# Side-chain recognition in a minibinder for peptide deformylase

The target was peptide deformylase from Nocardia wallacei.

Target sequence: MAVRPILIAGDPRLTTPAVPVTEFGAELAAFVDTLFETNTAANGAGLAANQIGDPRAVFVYDLIDRGVRQRGYVVNPVLETSDVPETMPDPENDGEGCLSVPGEWFPTGRAHWAKVTGVDVEGQPVTVAGTGYLARCLQHETDHLAGRLYLSRLIGRNQRAARRMIKERGWTRPGNSWLPGAVADPFHG

Starting binder sequence: PMPELVAEQVERVKDDPVEVEATRQALKAVRKRVRAHRGKPETEESRRDLELYLFLKGALHELFKI

Predicted starting complex, target first:
């Protein structure tokens, strides 16, 4: 079965930096397929390997931005961005959610432009760059691989609200996960 | 129930870039109407606009989970 449980905040694997990939080829390609299948089953725009418990530095993305589908993956990603705005993020346009923080949505400050470089499953160079929602996704997924949830980027009232939510949900402890498409799927109502 | 309707809408449009963009534009339009009604007495039209806004916002949150 290719669809994997997605870990929820409180699991230490979500706060542990990823390990660079050194073995390429068919097994890595099968793992990337698992990430895509899990992301698709979750109706996600992106998924990092540590969100399904794998320590490798890999993420996938599959999103539609301004009418264009953007789909791909990056192994051993390195991120470059424009400046992150210092102003309070706009609740209507800067909202962000995460498959590992299910059911929540917070305004989150991100750079307008981002570029990720890395390699494919054969070790060949890959570059993906963009603005807007693609840029948000690239920053979000790269953060996961640095062991960082987007909640750590919240400021002001949003930071306080997220801290309260984490406590109320019991997401200060490991052992929580969800399986896309299961009866208890938090995104399914 | 709203969550089930949101899930159906997401399933319907998630693989169609034109429909996803149309959903985003519909949200922008209804959001303007909801904001223009702020501070005024509720009407049947403004209630429907708010409901549509919350529905479209929920659908876009589901389409843009990362």
């Amino acid at each position: 079965m290719a669809v994997r449980p997605i870990l929820i905040a409180g699991d230490p694997r979500l706060t542990t930096p990823a390990v660079p990939v050194t073995e390429f080829g068919a097994e890595l390609a099968a793992f990337v397929d698992t990430l895509f299948e899990t992301n698709t089953a979750a109706n996600g725009a992106g998924l990092a390997a540590n969100q399904i418990g794998d320590p490798r530095a890999v993420f996938v993305y599959d999103l539609i931005d301004r009418g264009v589908r953007q789909r791909g993956y990056v192994v051993n990603p390195v991120l470059e961005t424009s400046d992150v705005p210092e102003t309070m993020p706009d609740p209507e346009n800067d909202g962000e959610g995460c498959l590992s923080v299910p059911g929540e949505w917070f305004p989150t400050g991100r750079a307008h432009w981002a570029k990720v470089t890395g390699v494919d499953v054969e070790g060949q160079p890959v570059t993906v760059a963009g603005t807007g929602y693609l840029a948000r996704c690239l920053q979000h997924e790269t953060d996961h691989l640095a062991g960082r949830l987007y909640l750590s980027r919240l400021i002001g009232r949003n930071q306080r609200a997220a801290r309260r939510m984490i406590k109320e949900r019991g997401w200060t402890r490991p052992g929580n996960s969800w399986l896309p498409g299961a009866v208890a799927d938090p995104f399914h109502g | 129930p709203m969550p089930e309707l949101v899930a159906e809408q997401v399933e319907r449009v998630k693989d169609d870039p034109v429909e996803v963009e149309a959903t985003r534009q519909a949200l922008k339009a209804v959001r303007k109407r909801v904001r223009a009604h702020r501070g005024k007495p509720e009407t049947e039209e403004s209630r429907r606009d708010l409901e549509l806004y919350l529905f479209l916002k929920g659908a876009l949150h589901e389409l843009f989970k990362i």

All structures and binding outcomes here came from computational prediction, not from measurement.

## 1. K28L

Lys28, in the binder's second helix, had no steady contact with the target and was changed to leucine. The mutation appeared to improve predicted binding, and this mutant became the working design.

Leu28 made no steady contact either, but binder Arg31 gained a hydrogen bond to the backbone of target Glu92. The benefit may have been indirect, with leucine steadying the helix.

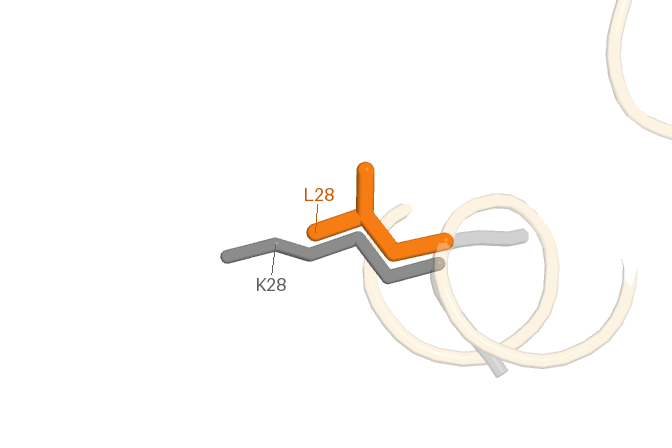
K28L, with the old side chain gray and the new one orange; target residues, blue in the close-ups, are too distant to be drawn here. Only one of the repeated predictions is pictured each time, with dashes for its possible hydrogen bonds; some don't hold up in repeat predictions, and the text doesn't count them.

## 2. H61W

Tryptophan replaced His61 in the binder's third helix, which had hydrogen-bonded to target Trp105 and rested against it. Carrying H61W, the binder was predicted to be severely impaired relative to the working design, so histidine stayed.

The mutant could not be placed reliably on the target. Its larger, fused ring may have been too bulky to fit beside Trp105.

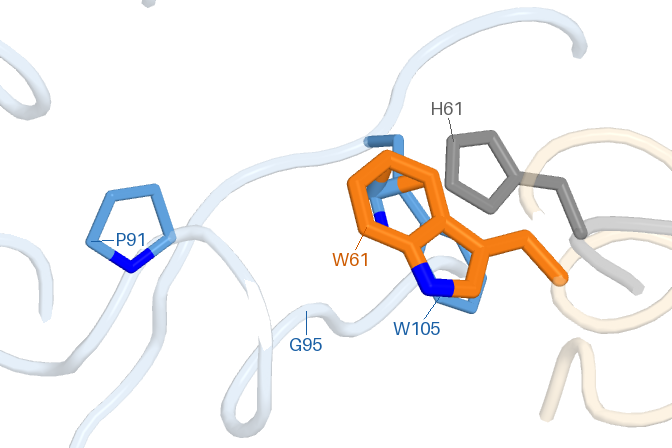
H61W, shown with target Pro91, Gly95 and Trp105.

## 3. R31A

Arg31, in the binder's second helix, was cut back to alanine. It had lain against target Glu92, forming a salt bridge with it and hydrogen bonds to its backbone and to target Asn93. The R31A form performed better in prediction than the working design and was carried forward.

Ala31 still touched Glu92, and binder Lys65 gained packing against target Asn43. The lost polar bonds may not have repaid the cost of desolvating and ordering a long side chain, whereas alanine is compact and favors a helix.

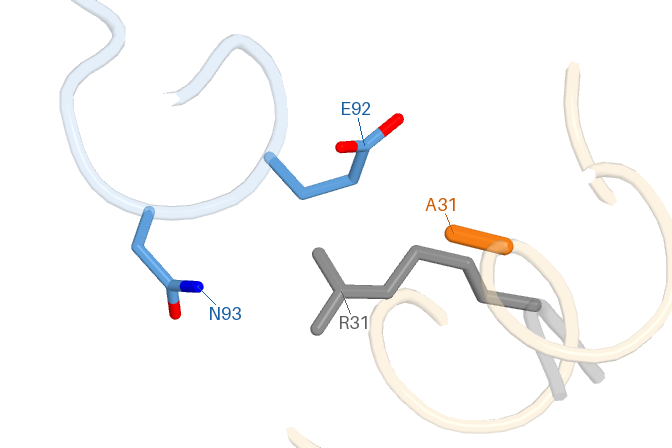
R31A beside target Glu92 and Asn93.

## 4. L27Y

Leu27, in the binder's second helix, lacked a lasting target contact and was exchanged for tyrosine. The prediction was a better binder, and L27Y joined the working design.

Tyr27 packed against target Glu92, suggesting that the longer, flat side chain reached a loop that leucine could not. Elsewhere, binder Ile66 gained contact with target Glu141 and lost its backbone hydrogen bond to target His140.

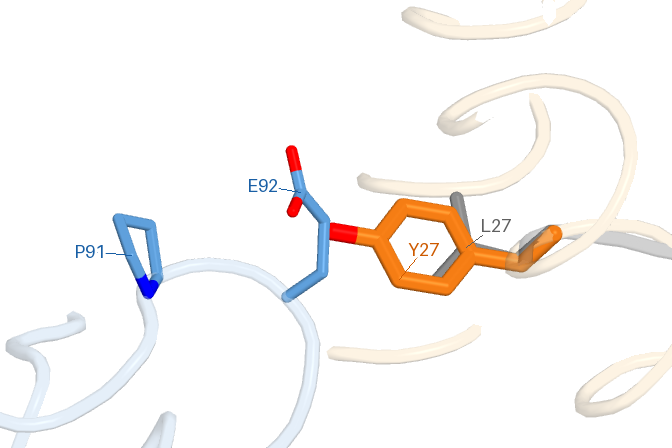
L27Y near target Pro91 and Glu92.

## 5. F64R

Arginine replaced Phe64, in the binder's third helix, which had packed against target Tyr133 and hydrogen-bonded to it through its own backbone. Compared with the working design, the computed outcome was strongly negative for binding, and the mutation was dropped.

No dependable bound arrangement emerged. A flexible, charged side chain was probably a poor substitute for a nonpolar ring against Tyr133.

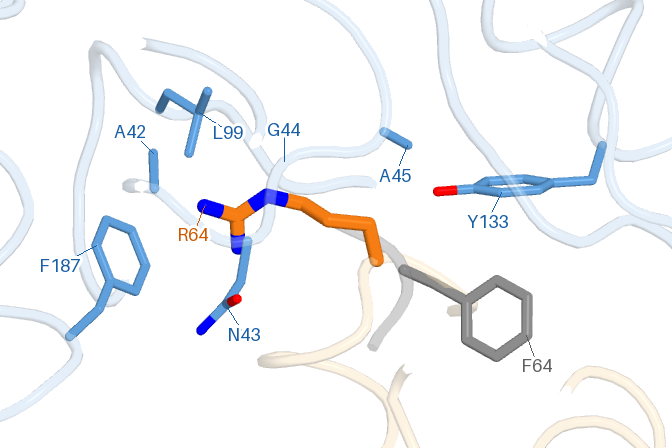
F64R laid onto the earlier design's pose, with target residues including Leu99, Tyr133 and Phe187.

## 6. L28Y

Binder Leu28, which by now touched target Glu92 from the second helix, was changed to tyrosine. Following L28Y, the modelled complex was less stable, and leucine was retained.

Tyr28 lay against target Asn93 instead of Glu92. The ring may have been too large to sit where leucine did, even though tyrosine had suited the neighboring position.

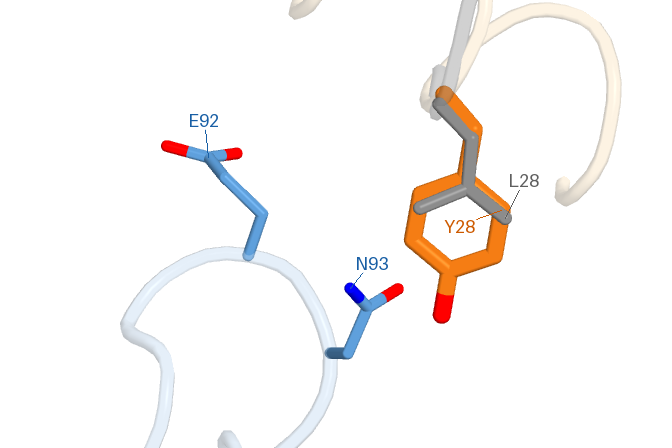
L28Y with target Glu92 and Asn93.

## 7. H61Y

Binder His61, the packing and hydrogen-bonding partner of target Trp105, was changed to tyrosine. H61Y appeared to impair predicted binding greatly and was not kept.

Tyr61 touched target Gly103, Glu104, Trp105 and Phe187, and its hydrogen bond went to the backbone of Gly103 instead of to Trp105. Broader contact thus did not mean a better fit. As with tryptophan, a ring larger than histidine's may have disturbed the seating of the third helix.

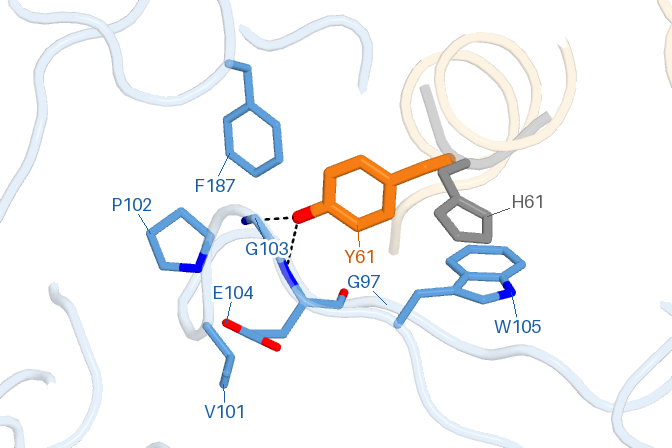
H61Y among target residues including Gly103, Glu104, Trp105 and Phe187.

## 8. L60H

Histidine replaced Leu60, which had leaned on target Trp105 from the binder's third helix. With L60H, the binder was improved in predicted binding, and the mutant became the working design.

His60 also packed against Trp105, while binder Ile66 lost its contact with target Glu141. A flat ring may have met the indole of Trp105 better than a branched chain did, although no new contact accounted for the gain.

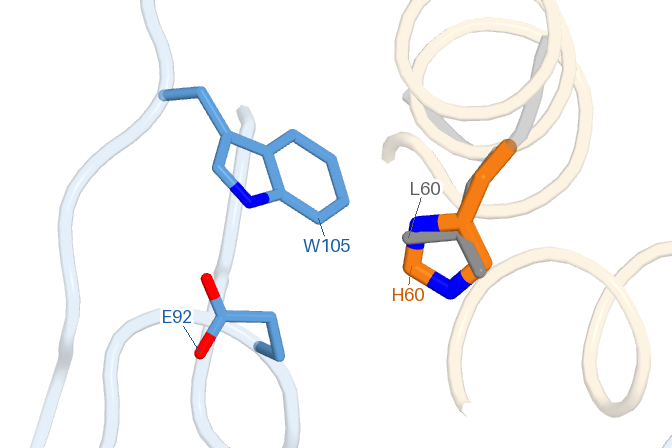
L60H beside target Glu92 and Trp105.

## 9. H61V

Binder His61, still packed against and hydrogen-bonded to target Trp105, was replaced by valine. The H61V form was predicted to perform on a par with the working design, which stayed as it was.

Val61 kept the packing without the hydrogen bond. That bond therefore seemed dispensable, at least with His60 present, which pointed to shape as the likelier problem with tryptophan and tyrosine.

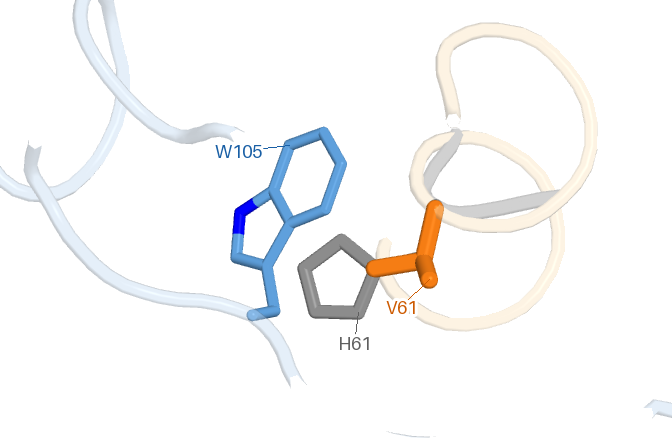
H61V with target Trp105.

## 10. Y27A

Binder Tyr27, resting on target Glu92, was shortened to alanine. The result was a worse predicted binder, and tyrosine remained.

Ala27 had no persistent target contact, and binder His60 lost its packing against target Trp105. Since neither leucine nor alanine held on to Glu92, the reach of tyrosine probably mattered, and it may also have helped position the third helix.

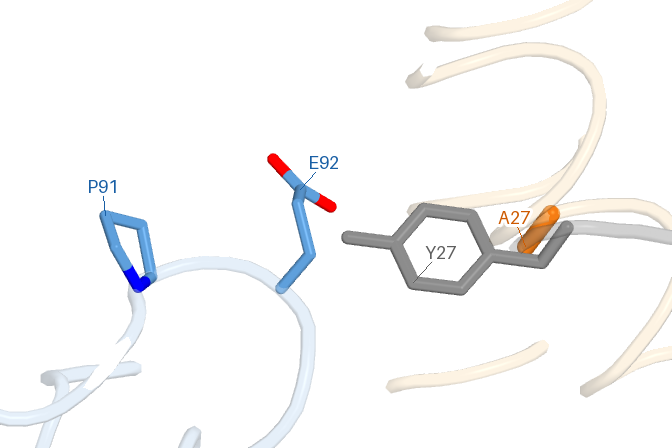
Y27A near target Pro91 and Glu92.

## 11. H61R

Arginine was substituted for binder His61, the ring that touched and hydrogen-bonded to target Trp105. Computed binding was essentially flat against the working design, and the mutation was not adopted.

Like valine, Arg61 packed against Trp105 without a hydrogen bond. A long, flexible chain can bend away from an obstruction, so the position seemed to object to large, rigid rings more than to length or positive charge.

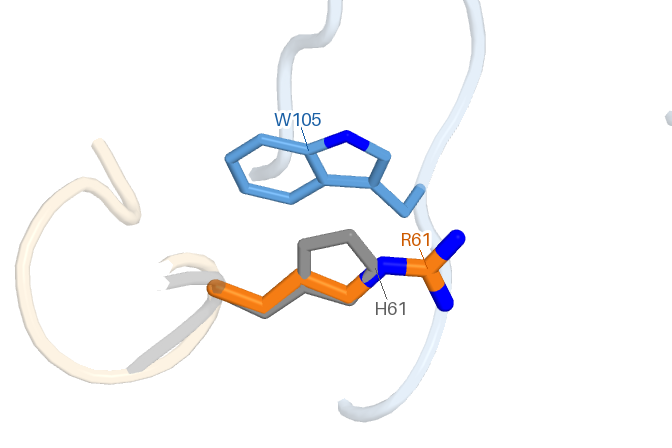
H61R beside target Trp105.

## 12. F64M

Binder Phe64, with its packing and backbone hydrogen bond to target Tyr133, was changed to methionine. After this mutation the complex was predicted to be less stable, so phenylalanine stayed.

Met64 preserved both interactions and also touched target Trp105, while the backbone of binder Ile66 regained its hydrogen bond to target His140. These contacts did not explain the decline. Plausibly, methionine supplied the nonpolar character that arginine lacked but could not match a rigid aromatic face.

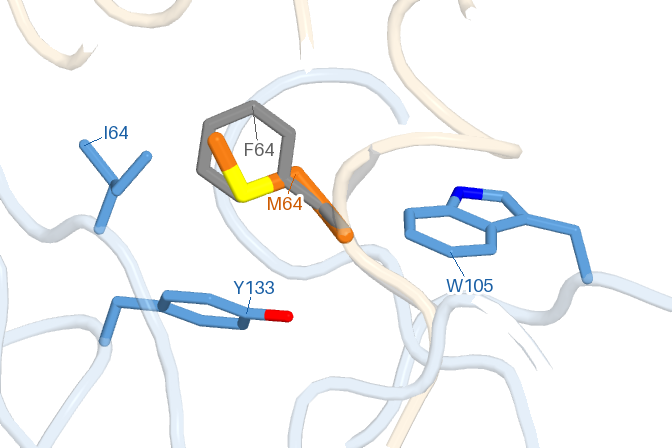
F64M with target Ile64, Trp105 and Tyr133.

## 13. I66D

Aspartate replaced Ile66, at the tip of the binder's C-terminal tail. Isoleucine had nestled among target Glu96, Tyr133, Arg136, Cys137 and His140, with a main-chain hydrogen bond to target Gly97. I66D appeared to weaken predicted binding severely and was discarded.

The mutant had no well-defined position on the target. Burying a short carboxylate in place of hydrocarbon probably cost too much in lost hydration, despite the nearby Arg136.

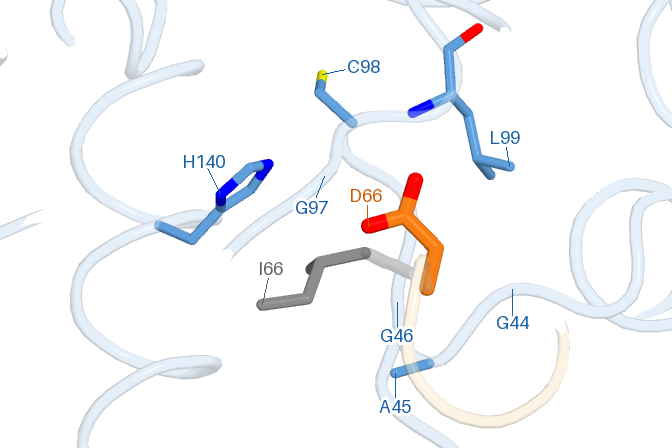
I66D laid onto the earlier design's pose, with target residues including Gly97, Cys98, Leu99 and His140.

## 14. P3A

Pro3, in the binder's first helix, made no regular contact with the target and was changed to alanine. Carrying P3A, the binder was about unchanged in predicted binding, and the working design kept proline.

Ala3 likewise stayed clear of the target, consistent with a position that contributed little to recognition.

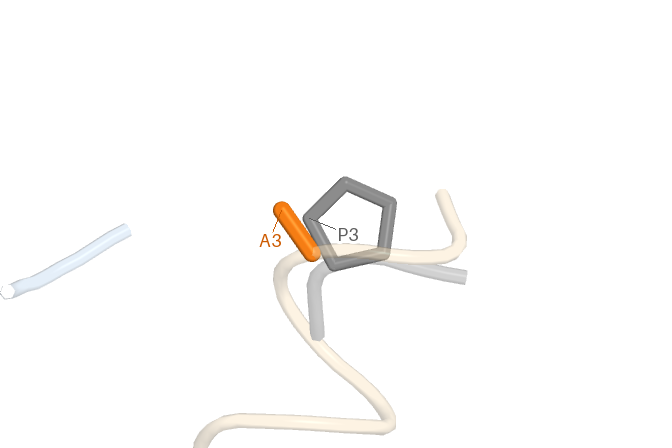
P3A, with no target residue near enough to be drawn.

## 15. I66M

Methionine replaced binder Ile66 in the pocket lined by target Glu96, Tyr133, Arg136, Cys137 and His140. In prediction, the I66M form performed about as well as the working design, which retained isoleucine.

Met66 kept the main-chain bond to target Gly97 and all the packing except that with Glu96. The pocket seemed to accept a nonpolar chain of similar size, whether branched or not.

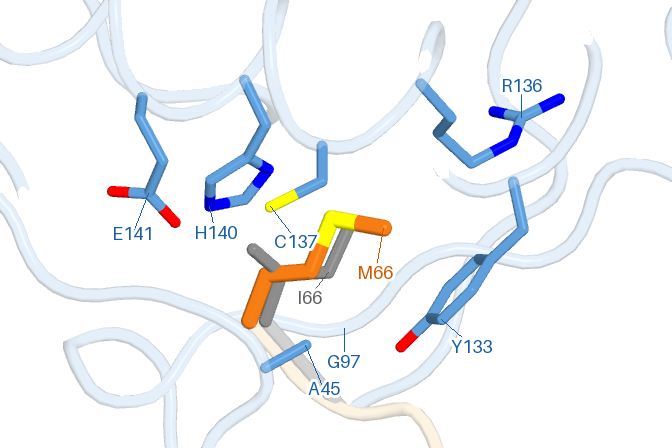
I66M among target residues including Gly97, Tyr133, Arg136, Cys137 and His140.

## 16. H60Y

Binder His60, lying against target Trp105, was exchanged for tyrosine. The prediction was no appreciable change in binding, and histidine stayed.

Tyr60 packed against the same residue. Histidine had outperformed leucine and tyrosine matched histidine, so an aromatic ring was probably the useful feature.

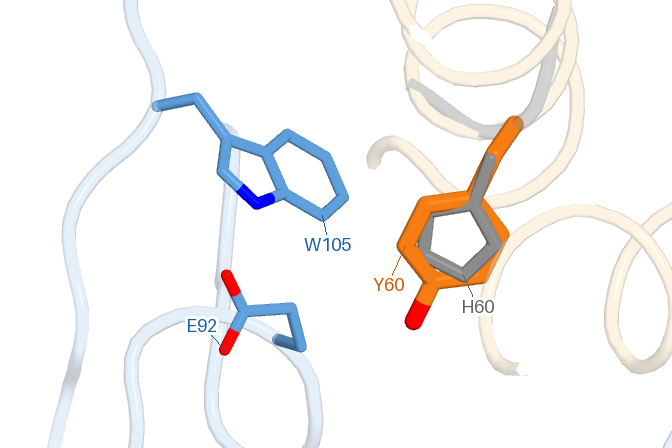
H60Y with target Glu92 and Trp105.

## 17. I66R

Binder Ile66, bonded through its backbone to target Gly97 and seated beside target Arg136 and His140, was changed to arginine. The computed outcome was sharply negative for binding relative to the working design, and the mutant was set aside.

Arg66 touched the same pocket residues plus target Ala45, but brought its positive charge close to Arg136. Its main-chain bond shifted to target Leu99, and binder Lys65 lost its hydrogen bond to the backbone of target Asn43. Repulsion and the cost of burying a charge probably displaced the tail.

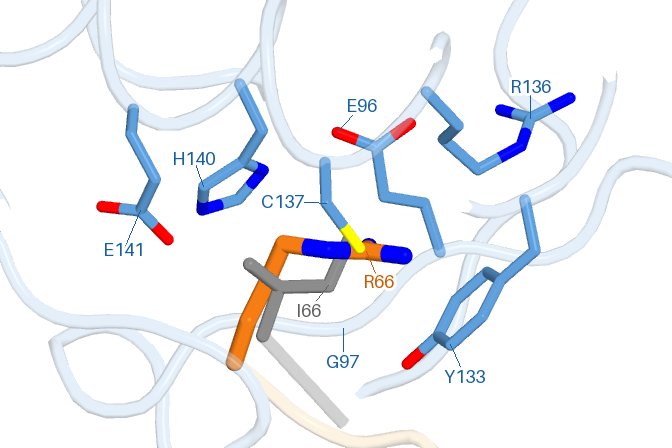
I66R among target residues including Glu96, Tyr133, Arg136 and His140.

## 18. K65R

Arginine replaced Lys65 in the binder's tail. Lysine had hydrogen-bonded to the backbones of target Ala42 and Asn43, packed against target Leu99 and Phe187, and shared a main-chain bond with target Ala45. Following K65R, the modelled complex was less stable, and lysine was kept.

Arg65 gained a salt bridge with target Asp185 and retained most contacts, but touched Asn43 without hydrogen-bonding to it. Binder Ile66 also lost its main-chain bond to target Gly97. The broader side chain may have shifted the tail at a cost that the salt bridge could not repay.

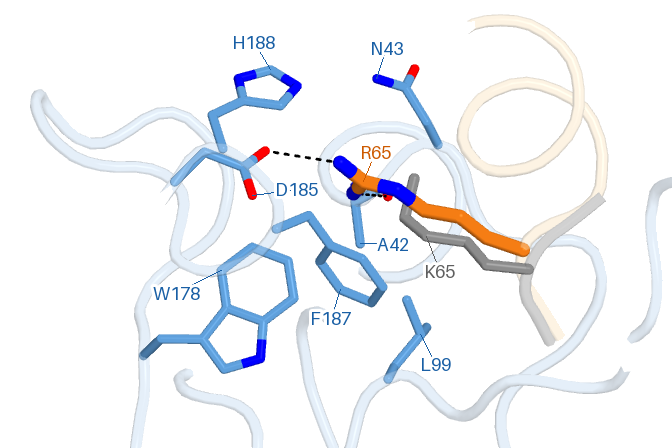
K65R with target residues including Ala42, Asn43, Leu99, Asp185 and Phe187.

## The resulting design and what the target favored

The best design overall carried L27Y+K28L+R31A+L60H. It was predicted to bind far better than the starting binder, and its interface was modelled with confidence.

Final binder sequence: PMPELVAEQVERVKDDPVEVEATRQAYLAVAKRVRAHRGKPETEESRRDLELYLFLKGAHHELFKI

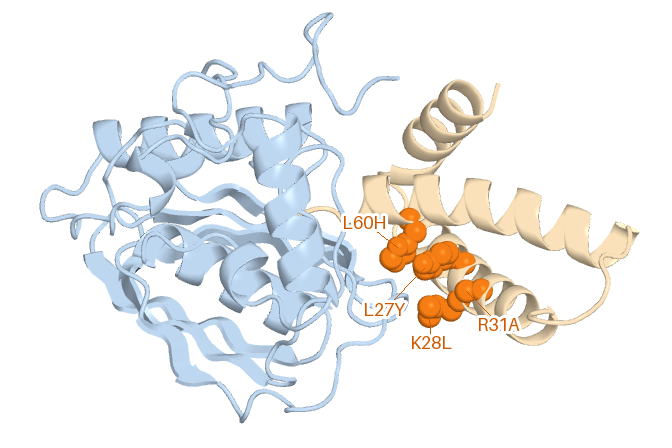
The whole final complex, with the target pale blue, the binder pale orange and the side chains changed by L27Y+K28L+R31A+L60H as orange spheres.

The predictions placed much of the interface on the binder's C-terminal end. They favored phenylalanine at position 64 against target Tyr133, lysine at 65 beside the backbone of target Ala42 and Asn43, and nonpolar isoleucine or methionine at 66. Arginine at 64 and either charge at 66 were strongly disfavored, and even the conservative F64M and K65R reduced predicted binding.

Around target Trp105, the predictions favored a ring, histidine or tyrosine, at binder position 60. Position 61 accepted histidine, valine or arginine, whereas tyrosine and tryptophan, both tried before L60H, were the residues to avoid.

Along the target's Glu92 loop, the preferred binder residues were tyrosine at 27 for reach, leucine at 28 for moderate nonpolar bulk, and a small alanine at 31. Binder Arg35 formed a salt bridge with Glu92, and binder Pro17, Val20 and Glu21 covered the patch of target Ile64, Arg66 and Gly67, but these positions were not varied. Overall, the predictions favored side chains that fitted their sites over those that merely added contacts or salt bridges.